# Nanobody variants against the sulfurtransferase subunit TusB

Target, TusB from Gammaproteobacteria: MTDANLYLIQASFDSTTTSLAQLNAMYAPQDSVVLMGDAVLHQHHPLCAQLDKIYVLENDAEILNGHLAKNVHPIDYAAFATLCLAHQRCISLK

Starting nanobody (VHH, 122 residues): QWQLVESGGGLVQAGGSLRLSCTASGFTGPILLYGWYRQTAGNEREWVAFIDSGGTTVYADSVKGRFTISRDNAKNTVYLQMNSLKPEDTAVYYCAALALLYPPSAVSRAYWGQGTPVTVSS

This is the structural model for those sequences.
């Protein structure tokens, strides 16, 4: 378990830019980020592009039709659950 | 005040079976997911199986077809039925839970049991 936070960006498509601004205000270098649902459509947003690595679920990545940004890493459900259990806190930004 | 209590571990011959249980109590928020992990000395914990609140199950490749995870919501208990056991399954098995903080919030936490040892002899 790490002391770092895991941020889950679970906002609607229209609300995701607000959630990314909140993320930017709280984010520390050890933290991890998952885009979920329709939020994955913002993978090229400047606040996403500046991060070294962003996780997305494989099922959610299907709406990207194979067009993944270089810093976007698809993970399966087992890897996602393990990521959640490995962090001190999981914070949902909706 | 919360507890995750594992039981059912022990010594078994290769090819045998064990059923592990993990009972959750004292949680004030909903449990979103249960998992089983295992650990051998000097190694990192290895994922075995997950079950979420909707009943979806996922297994590590090394245990597919041999292990079954299930839950009984009335008893707040998750089970791991381990069949066709091999010496390589020898480990301490840990129950894990991901639960929301109460009152309902945007924050969840990981919780771990103390572990139950399983030894599979050849």
């Amino acid at each position: 378990m790490t002391d770092a936070n895991l941020y889950l960006i679970q906002a609607s498509f229209d609300s995701t830019t607000t959630s990314l601004a909140q993320l930017n205000a709280m984010y520390a270098p050890q933290d991890s980020v998952v885009l979920m649902g329709d939020a994955v459509l913002h993978q090229h947003h400047p606040l996403c592009a500046q991060l070294d690595k962003i996780y997305v679920l494989e099922n959610d990545a299907e709406i990207l039709n194979g067009h993944l940004a270089k810093n976007v890493h698809p993970i399966d459900y087992a890897a996602f659950a393990t990521l959640c259990l490995a962090h001190q806190r999981c914070i949902s930004l909706k | 005040q919360w507890q995750l209590v594992e039981s059912g571990g022990g010594l078994v011959q290769a090819g045998g079976s064990l059923r592990l249980s993990c009972t959750a109590s004292g949680f004030t928020g909903p449990i979103l997911l249960y998992g089983w992990y295992r650990q051998t000395a000097g190694n990192e914990r290895e994922w075995v199986a997950f079950i979420d609140s909707g009943g979806t199950t996922v297994y590590a490749d090394s245990v597919k077809g041999r292990f079954t995870i299930s839950r009984d919501n009335a008893k707040n208990t998750v089970y791991l039925q381990m069949n066709s056991l091999k010496p390589e399954d020898t480990a301490v098995y840990y129950c894990a839970a991901l639960a929301l903080l109460y009152p309902p919030s945007a924050v969840s936490r990981a919780y771990w049991g103390q572990g139950t040892p399983v030894t599979v002899s050849s």

The site on TusB comprised a helical stretch (Y77 to L85), a short loop (H87 and Q88) and a strand (R89 to L93). Both chains are numbered sequentially, without an antibody numbering scheme. All structures and binding effects reported here were computed, not measured.

In the starting design, binder residues L33, Y37, W47, F50, A96, L98 and A110 covered the helix, most of them touching target L85, while D52 and V58 of CDR2 met target Y77. CDR3 ran along the strand, with backbone hydrogen bonds from binder A106 and S108 to target S92 and C90, respectively. Each variant was made from, and compared with, the best design up to that point, termed the working design.

## 1. A106->D

For the A106->D variant, binding was expected to be stronger than the starting design's. Like alanine, aspartate at this CDR3 position rested against target S92 and shared a backbone hydrogen bond with it. A small polar side chain may suit this end of the strand, but the unchanged contacts did not explain the gain. D106 was carried forward.

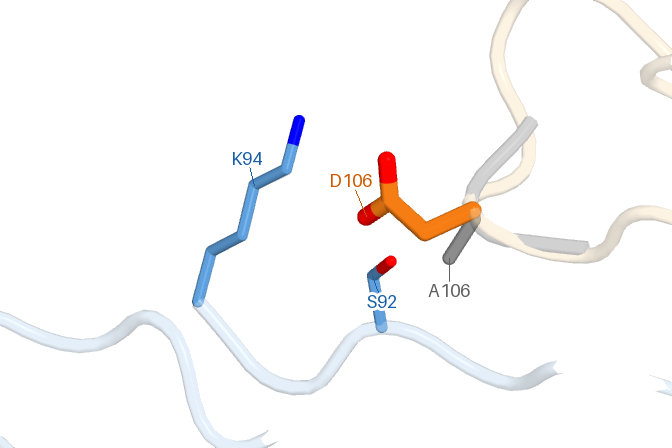
A106->D, with the old side chain in gray, the new one in orange, and target S92 and K94 in blue. Dashes in these pictures mark polar contacts in a single prediction; the discussion ignores those that don't recur across predictions.

## 2. A97->M/V107->Y

Modelling of A97->M/V107->Y indicated impaired binding, and neither CDR3 edit was kept. Residue 97 only grazed target L85 in both designs, and tyrosine at 107 lay against target R89 and I91 as valine had. The larger side chains thus found no new partners, although the loss could not be assigned to either one.

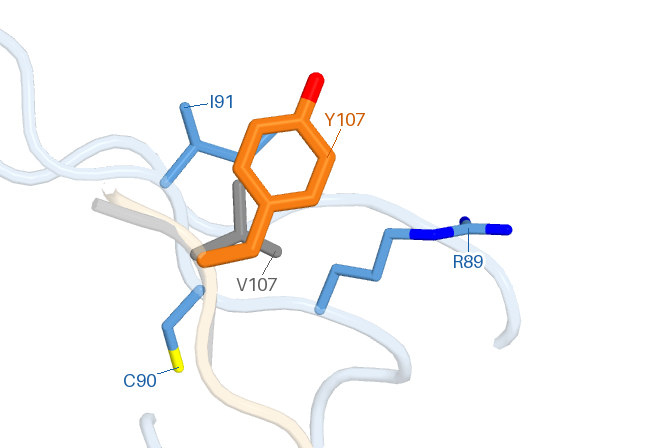
V107->Y beside target R89, C90 and I91.

## 3. L98->I

For predicted binding, L98->I was very harmful. Leucine at this CDR3 position had contacted C84 on the target helix, whereas the isoleucine variant could not be placed reliably on the target. The two residues are equal in size, so branching closer to the backbone may have disturbed the fit or the shape of the loop. L98 was retained.

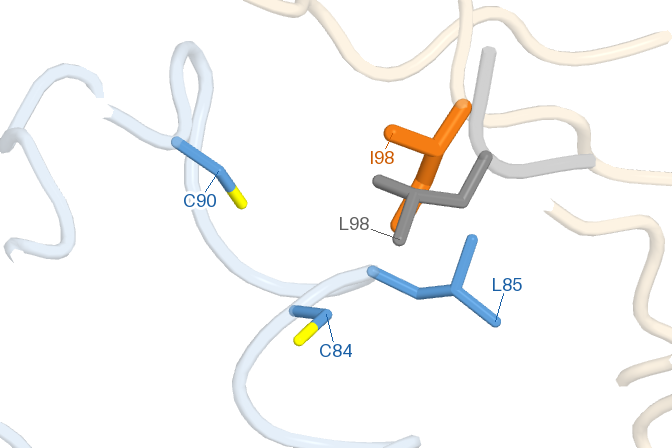
L98->I with target C84, L85 and C90.

## 4. A97->R

The A97->R variant was expected to bind far more weakly than the working design and was discarded. Alanine had made only marginal contact with target L85, and arginine left the bound arrangement uncertain. A long, charged side chain may be hard to accommodate at the base of CDR3, consistent with the decline when methionine occupied this position in variant 2.

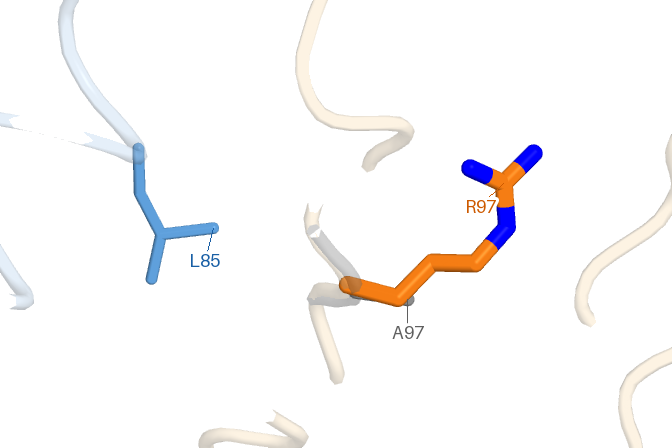
A97->R near target L85, with the variant superimposed on the earlier design's pose.

## 5. V58->F/R109->S

The prediction for V58->F/R109->S was impaired binding, so the working design stood. Phenylalanine preserved the contact between CDR2 position 58 and target Y77, but binder D52 lost its hydrogen bond to that tyrosine. In CDR3, serine removed a positive charge near target R89 and hydrogen-bonded to the backbone of target Q88. The disturbance around Y77 may have outweighed this apparently helpful change, though the edits were not tested separately.

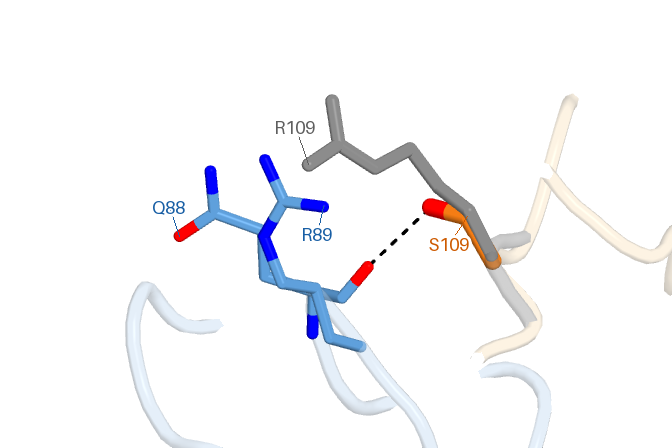
R109->S next to target Q88 and R89.

## 6. L33->Y/D106->Y

Together, L33->Y/D106->Y proved highly detrimental to computed binding and yielded no dependable model of the complex. L33 of CDR1 had lain against target A81 and L85, and D106 had paired with target S92. A bulky aromatic ring could have disrupted either the helix contact or the strand contact. Both edits were dropped.

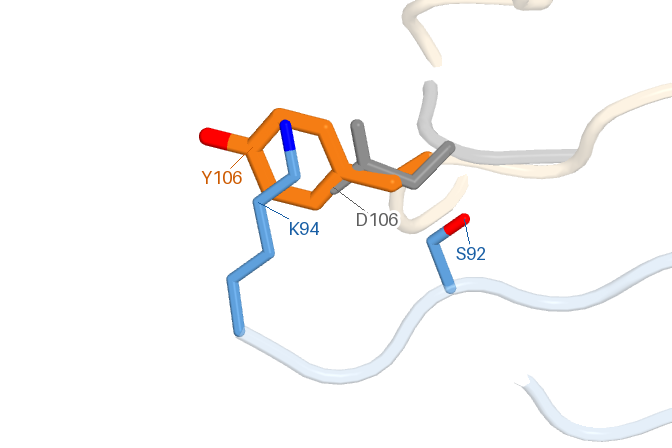
D106->Y with target S92 and K94.

## 7. D106->L

With D106->L, expected binding was weaker than the working design's. Leucine maintained the backbone hydrogen bond and packing with target S92 and also reached target K94. Since the added contact brought no net benefit, the position appeared to prefer a small polar residue to a larger hydrophobic one. D106 stayed in place.

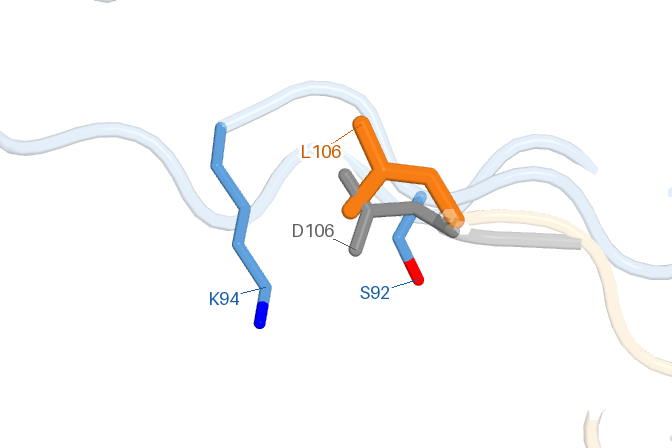
D106->L alongside target S92 and K94.

## 8. Y102->S/A110->P

Modelling of Y102->S/A110->P showed improved binding, and both CDR3 edits entered the working design. Neither tyrosine nor serine at 102 touched the target consistently. Proline at 110 kept alanine's contact with target L85 and added one with H87 in the adjoining loop. Its ring may have filled space at the end of the helix while stiffening CDR3, but this variant alone could not apportion the gain.

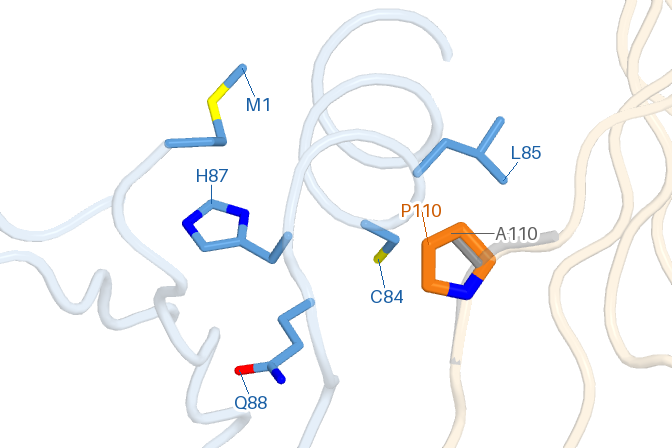
A110->P among target M1, C84, L85, H87 and Q88.

## 9. V58->Y/R109->W

For modelled binding, V58->Y/R109->W was strongly unfavorable, and the nanobody sat differently on the target. Binder residue 58 moved from target Y77 to L85, while residue 109 exchanged its packing against target R89 for C84 and C90. The new contacts therefore belonged to a rearranged interface, perhaps because one or both rings fitted poorly in the original. Neither edit was adopted.

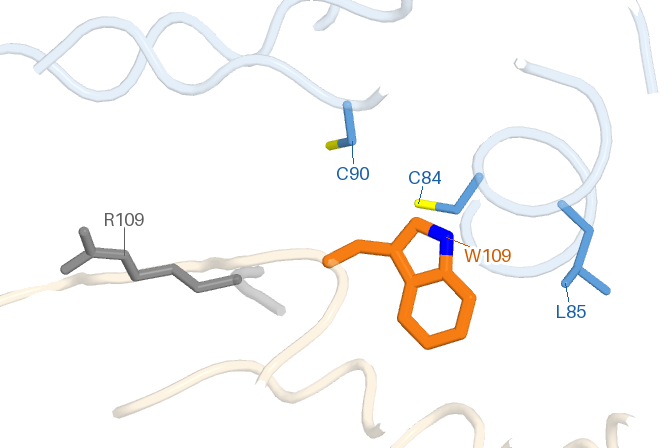
R109->W with target C84, L85 and C90, the old binder being overlaid on the new pose.

## 10. D52->S/S108->G

Binding of the D52->S/S108->G variant was predicted to be much weaker than the working design's, and its placement on TusB was uncertain. Binder D52 had hydrogen-bonded to target Y77, and the S108 backbone to that of target C90. Serine may be too short to reach the tyrosine, while glycine can form the backbone bond but may loosen the paired segment. The two effects could not be distinguished, and the variant was set aside.

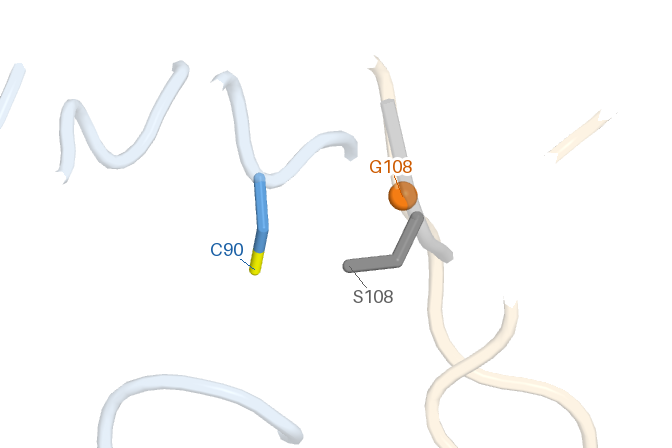
S108->G opposite target C90.

## 11. P110->A

The computed result for P110->A was impaired binding. Alanine still touched target L85 but no longer reached H87. Because binder S102 remained, this reversion isolated a contribution from the proline introduced in variant 8, plausibly through its extra contact, its rigidity or both. P110 was retained.

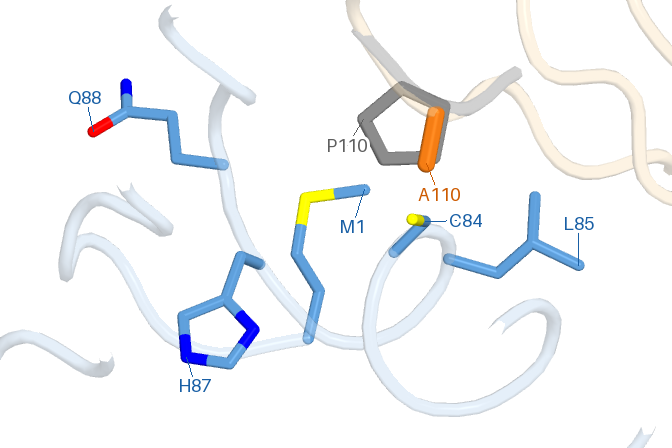
P110->A with target M1, C84, L85, H87 and Q88.

## 12. V107->M/S108->I

V107->M/S108->I was severely damaging to predicted binding and was not carried forward. Binder V107 had rested on target R89 and I91, next to the backbone bond between binder S108 and target C90. Larger side chains may have hindered the close approach that strand pairing needs, but no trustworthy complex emerged to show this.

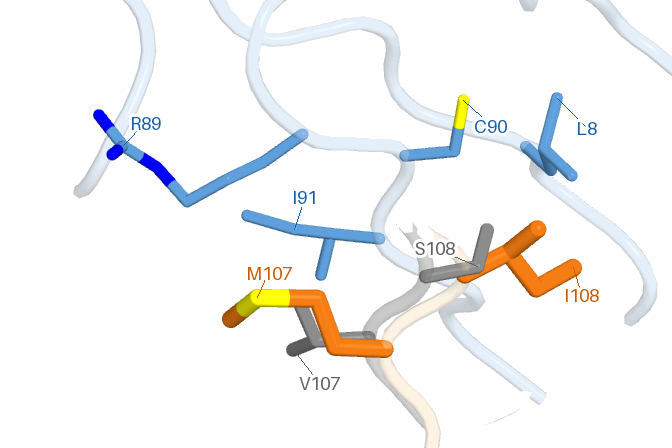
V107->M/S108->I near target L8, R89, C90 and I91.

## 13. D106->N/V107->T

For D106->N/V107->T, binding was expected to be stronger than the working design's, and both edits were adopted. By this stage, binder D106 had a salt bridge to target K94. Asparagine gave up that bridge and the packing against target S92, but kept the backbone pairing and added a hydrogen bond to the S92 backbone. Its amide can donate a hydrogen bond, which a charged carboxylate cannot. Threonine at 107 stayed against target R89 and lost contact with I91. This comparison did not separate the two edits.

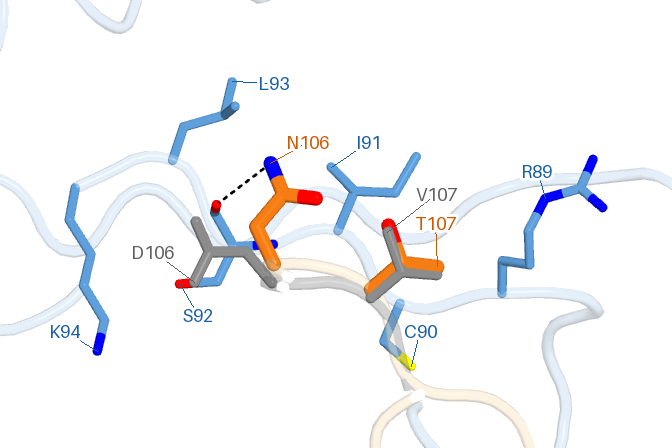
D106->N/V107->T along target residues R89 to K94.

## 14. N106->D/S108->L

Modelling of N106->D/S108->L pointed to greatly impaired binding, and the variant was rejected. Aspartate lost the hydrogen bonds to target S92 and merely brushed C90, S92 and K94. Leucine at 108 kept the backbone bond to target C90 and also packed against it.

The helix contacts shifted as well. Binder Y37 gained packing and a hydrogen bond with target T82, and binder L98 reached target L85, while binder L33 and V58 parted from target L85 and A78, respectively. The loosened strand pairing was a plausible cause of the decline, though either edit could have contributed.

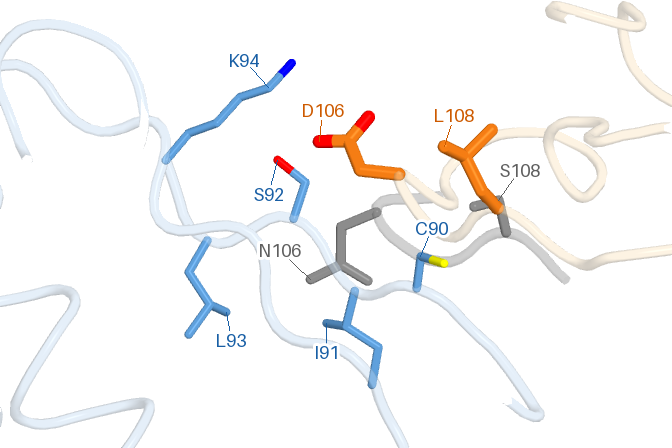
N106->D/S108->L beside target residues C90 to K94.

## 15. N106->D

On its own, N106->D was very harmful to predicted binding. Aspartate retained the backbone pairing with target S92 and packed against it, but the additional hydrogen bond disappeared. Binder Y37 again gained a hydrogen bond to target T82, and binder L33 and V58 again lost their respective contacts with target L85 and A78. This single edit showed that asparagine mattered alongside T107, probably because its neutral amide suited the target backbone better than a carboxylate did. N106 was kept.

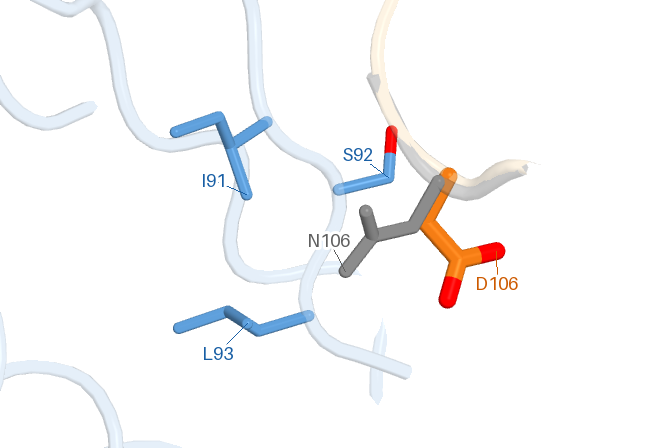
N106->D with target I91, S92 and L93.

## 16. T107->V

For the T107->V variant, expected binding was about on par with the working design's. Valine touched target R89, as threonine had, and restored contact with I91 without a clear benefit. These similarly shaped residues appeared interchangeable next to N106, which pointed to asparagine as the main source of the gain in variant 13. The working design kept T107.

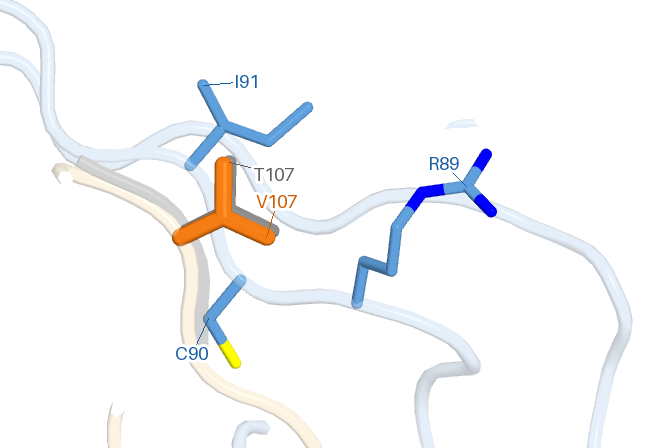
T107->V against target R89, C90 and I91.

## The final design and what TusB wants from a binder

Variant 13 ranked highest in the series, with far better predicted binding than the starting design and a confidently modelled interface. It differed from the start by Y102->S/A106->N/V107->T/A110->P, all in CDR3.

Final nanobody: QWQLVESGGGLVQAGGSLRLSCTASGFTGPILLYGWYRQTAGNEREWVAFIDSGGTTVYADSVKGRFTISRDNAKNTVYLQMNSLKPEDTAVYYCAALALLSPPSNTSRPYWGQGTPVTVSS

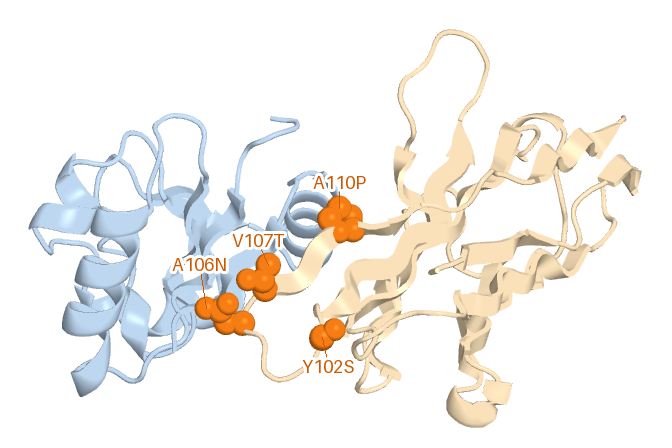
The whole final complex, with the target in pale blue, the binder in pale orange and the side chains that differ from the start as orange spheres.

On the target helix, the predictions favored a largely hydrophobic surface, with binder L33, Y37, W47, F50, A96 and L98 covering target A78, A81, C84 and L85. Of these, only L98 was tested alone, and even isoleucine was a poor substitute. Binder D52 and V58 held target Y77 at one end of the helix. At the other, proline at 110 spanned target L85 and H87 and outperformed alanine.

On the target strand, the predictions favored backbone pairing with C90 and S92, supported by compact CDR3 side chains: asparagine at 106 for its additional hydrogen bond, threonine or valine at 107, and serine at 108, although serine was only ever replaced alongside another edit.

The clearest choices to avoid were arginine at 97, isoleucine at 98, and leucine or a return to aspartate at 106. Every variant that introduced an aromatic ring, at 33, 58, 106, 107 or 109, also ranked lower, though each carried two edits. Overall, the predictions favored close fit and hydrogen bonding to the target backbone over added side-chain bulk.